# Shaping a minibinder against NrdR

The starting design is a helical minibinder of 66 residues that lays its second and third helices against NrdR, a transcriptional regulator from *Veillonella magna*. All structures here are predicted, and all binding changes come from a computational model's judgment of them, not from measurement.

Target sequence: MRCPYCKHEDSRVTDSRATDDGKSIRRRRQCMSCGRRFTTYEYIDRPPLAVIKRSGGTEMFDANKLLRGISRSCNKRGIDSEVLEGIVKSVEESLRSEGKMEVPTERIGELVLDQLRDIDQVAYVRFASVYRKFDNIDSFMDELEQLKKLSNNRRGRRQQGDSDD

Starting binder: MIEELKYLLKQIKEEGDYFESIDQLRVLLKEFLRENPDGESPDRKEIEKRFLEVLDKASDWFFESI

Binder L29, L33, F51 and L55 cover a hydrophobic patch formed by target F134, I137, F140 and M141. Binder Y18, F19 and F62 gather around target V130, while binder F63 lies among target R54, T105, E106 and Y131. Salt bridges join binder D23, R44 and D60 to target R126, D138 and R54, respectively.

Each step applies its swaps to the running best, initially this design, and is compared with it.

## Step 1: L33→I and S65→N

As a result of L33→I and S65→N, predicted affinity holds about level. Isoleucine meets target I137 and M141 just as leucine does, and binder position 65 only grazes target K65 and G69 either way. The starting design remains the running best.

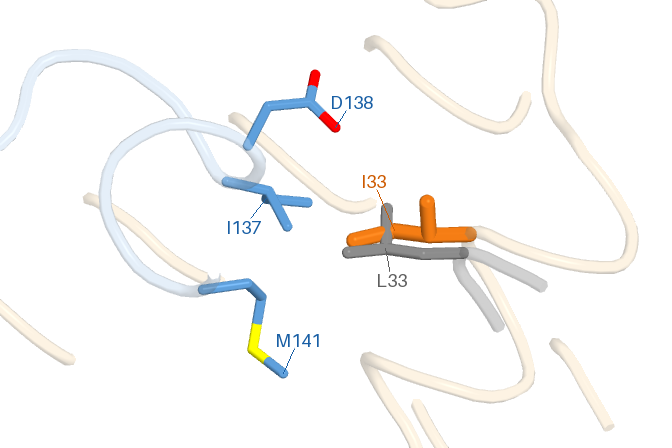
L33→I beside target I137, D138 and M141, with the old side chain gray, the new one orange and target residues blue. In every panel, a dashed line is a polar contact in that particular model; the text counts only contacts that most of the models share.

## Step 2: R26→M and L33→M

The consequence of R26→M and L33→M is stronger predicted binding. On the second helix, binder R26 touches target L144 but puts a positive charge near target K148. Methionine removes that charge and also reaches target M141. Binder M33 keeps leucine's partners and adds target D138. Less repulsion and fuller packing may both contribute. Both swaps are carried forward.

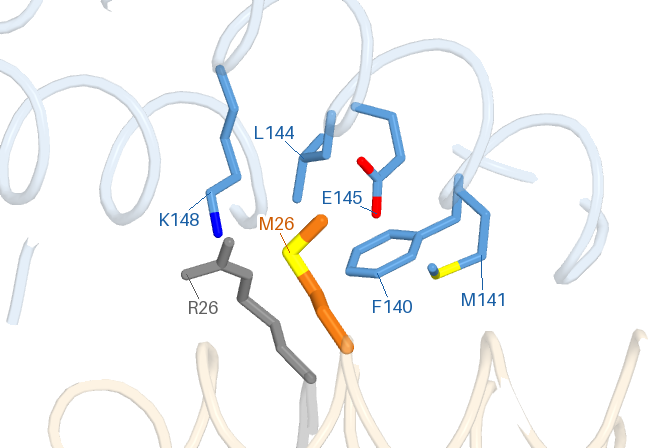
R26→M with target F140, M141, L144, E145 and K148.

## Step 3: F19→Q and L29→I

Compared with the running best, the binder carrying F19→Q and L29→I shows a loss of predicted affinity. Binder Q19 hydrogen-bonds to target S73 but gives up the ring's packing against target R126 and V130. Binder I29 keeps target M141 and adds I137. The lost packing could matter, but the swaps are not separated, and neither is kept.

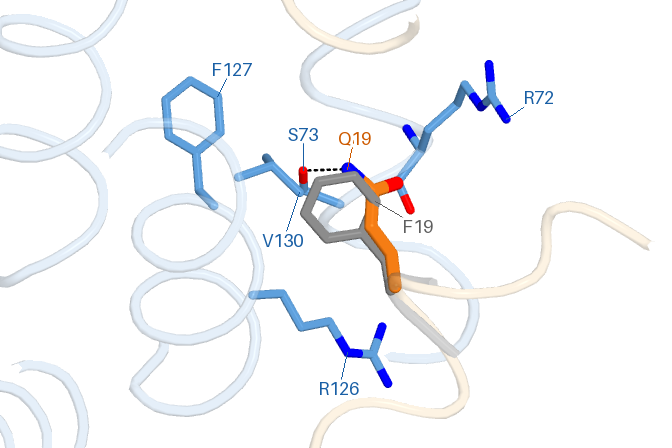
F19→Q with target R72, S73, R126, F127 and V130.

## Step 4: E20→P and K30→Q

The pair E20→P and K30→Q seems to hurt modelled binding. Both positions are peripheral before and after, 20 near target N75 and 30 near target M141 and E145, so contacts explain little. Proline may strain the second helix, and glutamine removes a positive charge near an acidic target residue. Both are dropped.

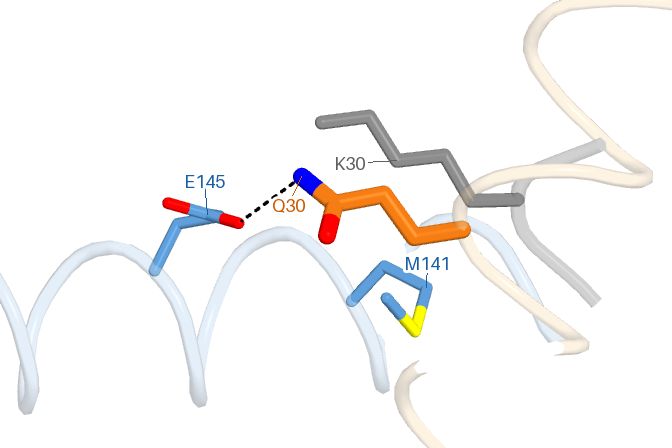
K30→Q near target M141 and E145.

## Step 5: E20→Y and L52→A

Predicted affinity following E20→Y and L52→A turns out much lower. Binder Y20 gains contact with target N75, but A52 no longer reaches target D135, and nearby binder L55 loses target F134 and F140. Shrinking position 52 may loosen the third helix's seat on the hydrophobic patch. The running best stands.

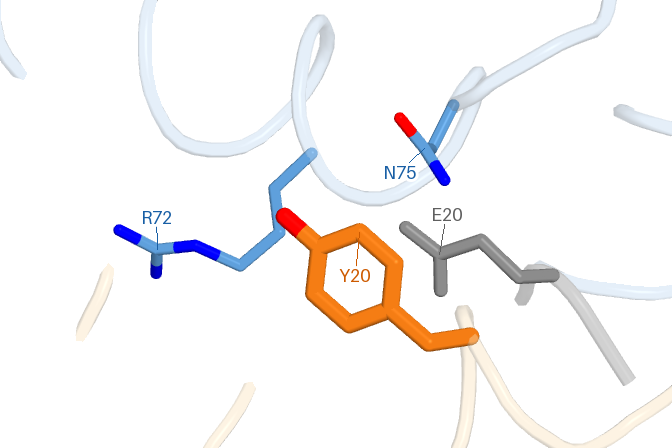
E20→Y near target R72 and N75.

## Step 6: E20→Y, F62→I and F63→L

With E20→Y, F62→I and F63→L, computed affinity decreases. Binder Y20 now hydrogen-bonds to target K76, and I62 retains target F127 and V130. Binder L63, however, loses target E106 and Y131, along with a backbone hydrogen bond to T105. Leucine probably fills this site less well than phenylalanine. None of the swaps is kept.

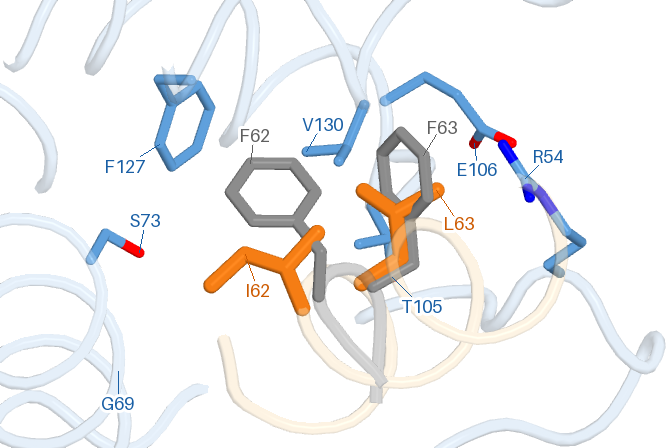
F63→L and F62→I with target R54, T105, E106, F127 and V130.

## Step 7: E20→L, L55→Y and S59→P

E20→L, L55→Y and S59→P bring greatly weakened binding in the prediction. Binder L20 finds no lasting partner, and Y55 leaves the target F134 and F140 that leucine covers. Binder P59 loses serine's hydrogen bonds to target R54 and the V130 backbone. Proline has no backbone NH and may also distort the third helix. All are discarded.

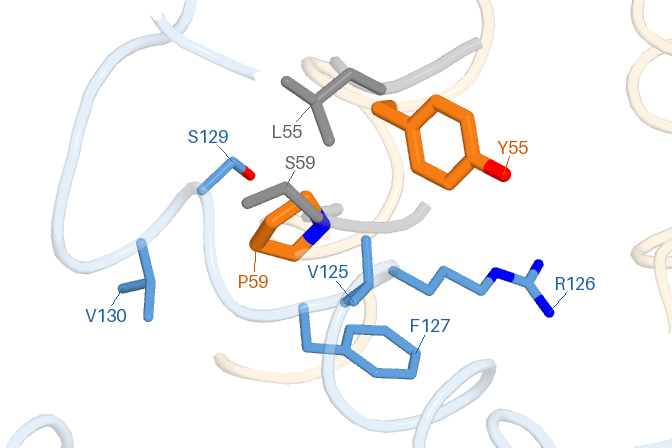
L55→Y and S59→P near target R126, F127, S129 and V130, with the old binder laid onto the new pose.

## Step 8: K30→R and S65→N

Relative to the running best, the binder carrying K30→R and S65→N gains predicted affinity. Where lysine only brushes the target, binder R30 rests against target M141 and forms salt bridges with D142 and E145. Binder N65 stays as marginal as serine, so arginine's long reach toward this acidic rim is the likelier explanation. Both swaps join the running best.

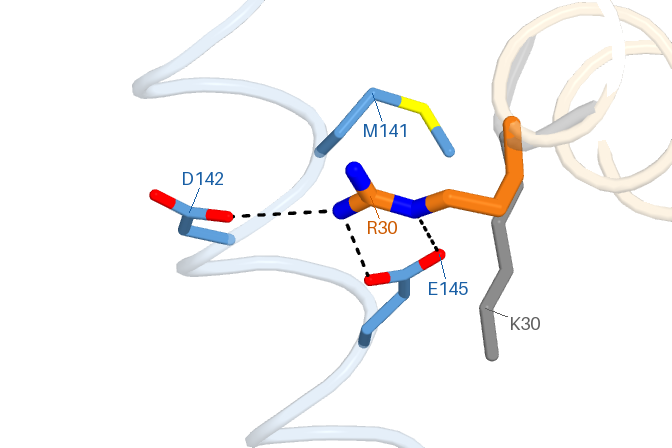
K30→R with target M141, D142 and E145.

## Step 9: F19→D and A58→D

F19→D with A58→D seems to hurt predicted binding badly. The binder shifts: D19 pairs with target R77, abandoning phenylalanine's contacts with S73, R126 and V130, and binder Y18 loses target S129 and V130. Position 58 still only skims target V130. Carboxylates are probably costly beside that nonpolar residue, and neither is retained.

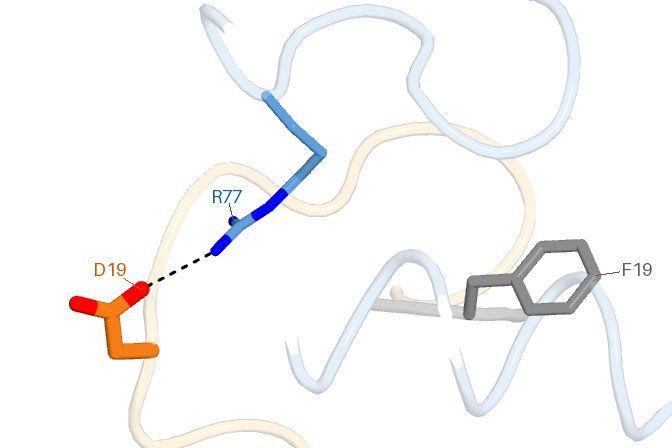
F19→D with target R77, the old binder laid onto the new pose.

## Step 10: E20→K and F62→L

After E20→K and F62→L, modelled affinity comes out far lower. In the current running best, binder E20 hydrogen-bonds to target N75 and touches K76. Lysine largely loses both and brings a like charge toward K76. Binder L62 keeps target F127 and V130 but loses G109. Either swap could be responsible, and both are dropped.

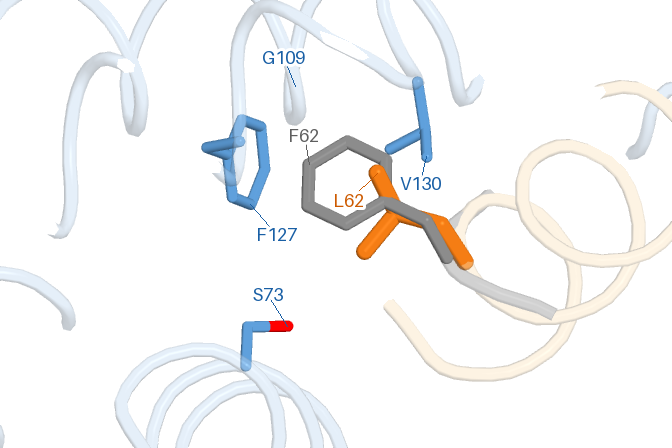
F62→L with target S73, G109, F127 and V130.

## Step 11: E20→Y and F63→R

As a result of E20→Y and F63→R, predicted affinity falls steeply. Binder Y20 preserves glutamate's contacts, which points toward position 63. There arginine bonds to the target Y131 backbone, but gives up the ring's packing against T105, E106 and Y131 and sets a positive charge beside target R54. Binder S59 also loses its bonds to R54. The running best is unchanged.

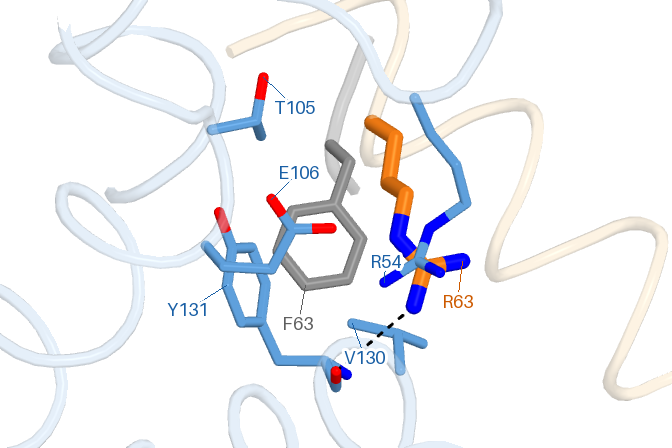
F63→R with target R54, T105, E106, V130 and Y131.

## Step 12: L29→F, F63→Y and E64→Q

The consequence of L29→F, F63→Y and E64→Q is much weaker computed binding. Binder F29 keeps target I137 and M141. Binder Y63 keeps phenylalanine's packing, trading a backbone bond to target T105 for a bond to the Y131 backbone. Binder Q64 sheds a repulsion with target E59 but loses a backbone bond to target K53.

These modest changes hardly explain the drop. Binder M33 does lose target I137 and D138, perhaps displaced by the bulkier F29. Nothing is kept.

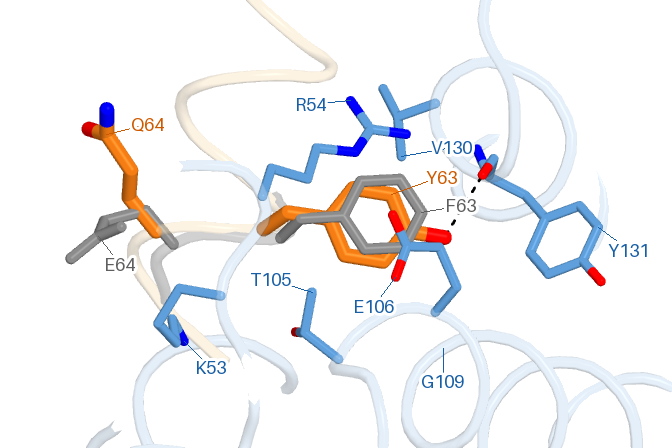
F63→Y and E64→Q with target K53, R54, T105, E106 and Y131.

## Step 13: F19→Q, L55→H and S59→R

Against the running best, the binder carrying F19→Q, L55→H and S59→R shows a gain in predicted affinity. Binder H55 stays against target F134, loses F140, and hydrogen-bonds to the backbone of target R132 and F134. Binder R59 gives up serine's bonds to target R54, and brings a like charge near it, but bonds to the backbone of target V130, Y131 and R132.

Loops often leave backbone groups free for such partners, which may explain the gain. Binder Q19 also bonds to target S73 and, unlike in step 3, retains packing against R126 and V130. No swap can take sole credit, and all are carried forward.

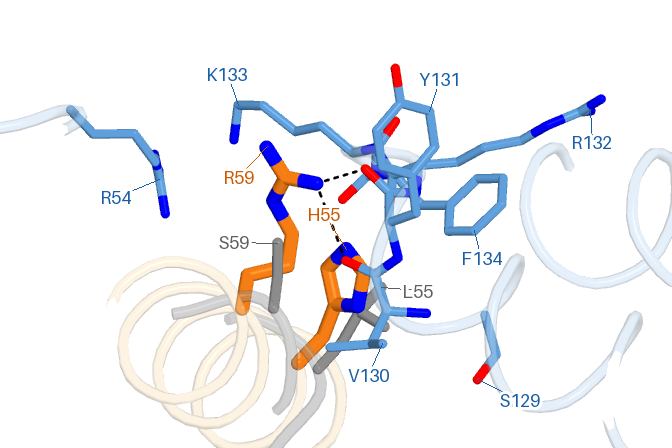
S59→R and L55→H with target R54, V130, Y131, R132, K133 and F134.

## Step 14: F51→E and R59→H

F51→E together with R59→H appears very harmful to predicted binding. The variant has no reliable placement, so its contacts are unknown. Glutamate replaces a binder ring that covers target I137 and F140, and histidine may be too short for arginine's backbone bonds. Both are dropped.

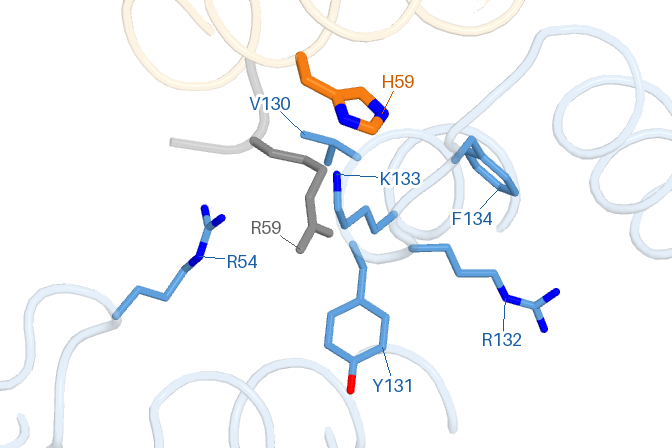
R59→H near target R54, V130, Y131 and R132, with the variant laid onto the earlier design's pose.

## Step 15: L52→F and R59→P

Predicted affinity following L52→F and R59→P turns out far lower. Binder F52 extends its contacts from target D135 to F134 and N136. Binder P59, though, merely touches target V130 and makes none of arginine's backbone bonds, a loss that plausibly outweighs the added packing. The running best stays.

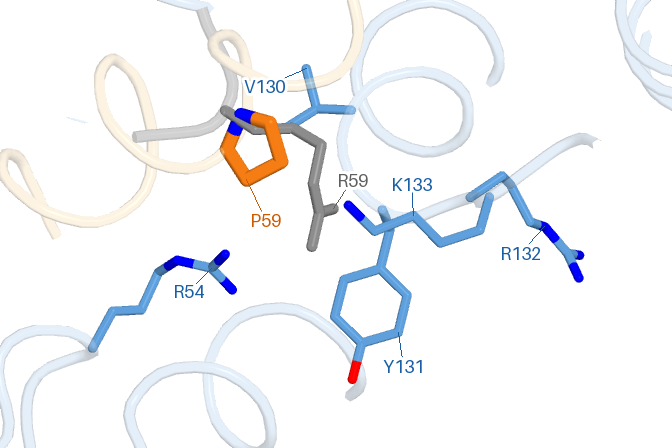
R59→P with target R54, V130, Y131, R132 and K133.

## Step 16: F32→R and R59→P

With F32→R and R59→P, computed affinity decreases sharply, and no dependable pose emerges. In the running best, binder F32 only grazes target I137, whereas R59 bonds along the target backbone. Proline at 59 is again a suspect, although losing F32 could disturb the binder's own fold. Neither swap is kept.

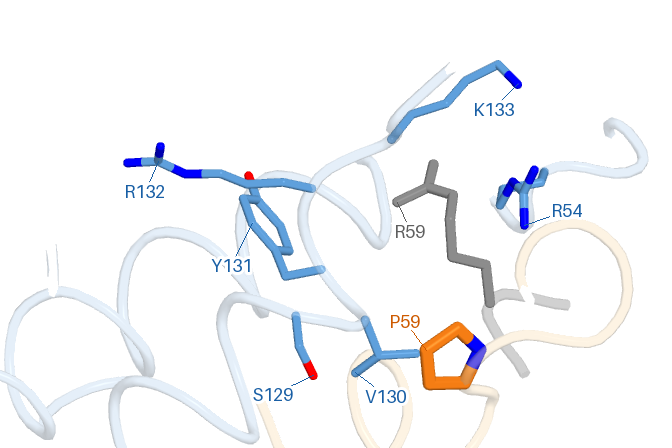
R59→P near target R54, V130, Y131 and R132, with the variant laid onto the earlier design's pose.

## Step 17: Y18→F and A58→S

Y18→F and A58→S leave predicted binding roughly preserved. Without its hydroxyl, binder F18 loses a bond to the target S129 backbone, but still contacts S129 and V130 and adds F140. Position 58 remains at the fringe of target V130. The ring seems to matter more than the hydroxyl. The running best is retained.

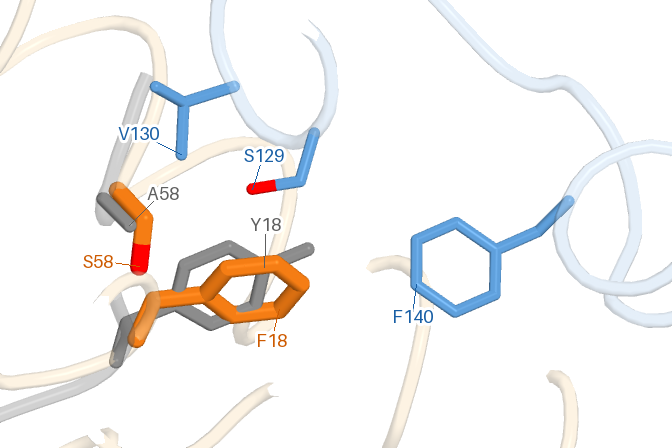
Y18→F and A58→S with target S129, V130 and F140.

## Step 18: F63→N, N65→D and I66→G

Compared with the running best, the binder carrying F63→N, N65→D and I66→G loses much predicted affinity. Binder N63 leaves the site lined by target R54, T105, E106 and Y131, and G66 loses isoleucine's contact with target L66. Binder D65 exchanges a backbone bond to target R72 for a salt bridge, apparently too little compensation. All are discarded.

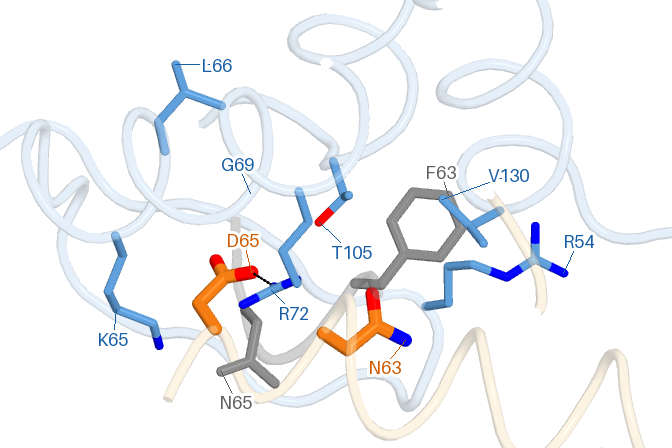
F63→N and N65→D with target R54, K65, R72 and T105.

## Step 19: D56→N and F62→K

D56→N with F62→K seems to hurt modelled binding greatly. Binder position 56 loses only a faint contact with target K133. Binder K62 hydrogen-bonds to target S73 and the G69 backbone, but loses Y131 and puts a charged side chain against target F127 and V130. That mismatch is the likelier cause. Neither swap is kept.

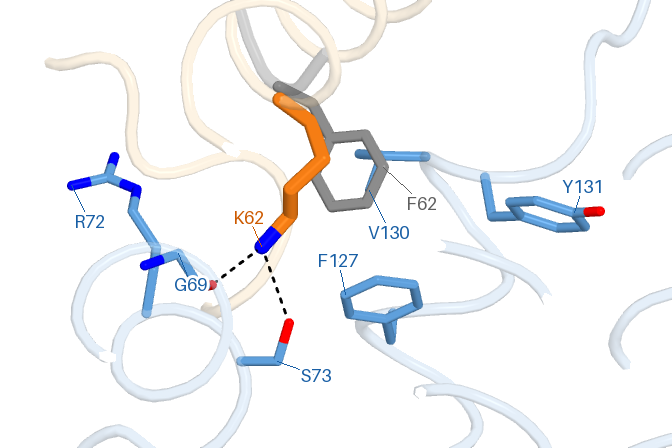
F62→K with target G69, S73, F127, V130 and Y131.

## The resulting design

The best design overall comes from step 13, with far better predicted binding than the start. It carries F19→Q, R26→M, K30→R, L33→M, L55→H, S59→R and S65→N.

Final binder: MIEELKYLLKQIKEEGDYQESIDQLMVLLREFMRENPDGESPDRKEIEKRFLEVHDKARDWFFENI

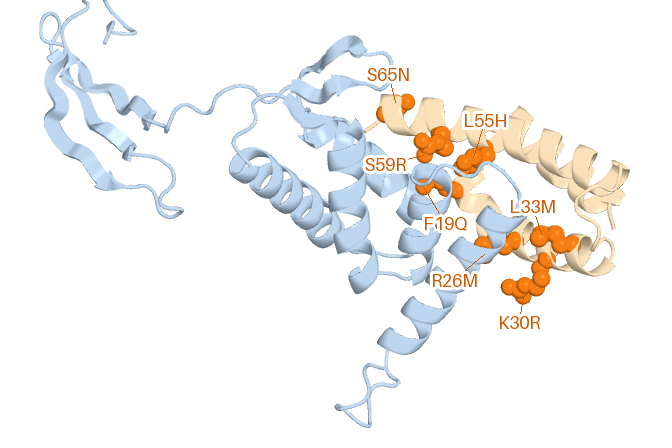
The final complex, with the target pale blue, the binder pale orange and side chains that differ from the start as orange spheres.

## What this target wants

Because the swaps come in groups, preferences at single positions are inferences. The predictions favor nonpolar cover over target I137, F140, M141 and L144, supplied by binder M26, L29, M33 and F51. They also favor aromatic rings at binder 18, 62 and 63, around target F127, V130 and Y131. Tyrosine or phenylalanine serves at 18, while every variant replacing F62 or F63 fares worse.

Polar groups are favored where they have specific partners: binder H55 and R59 along the target backbone from V130 to F134, binder Q19 at target S73, and binder R30 beside target E145.

The predictions argue against proline in the contacting helices, shrinking binder L52, and putting charges at binder 19, 51, 62 or 63. A new hydrogen bond or salt bridge seldom appears to repay the loss of a well-seated ring.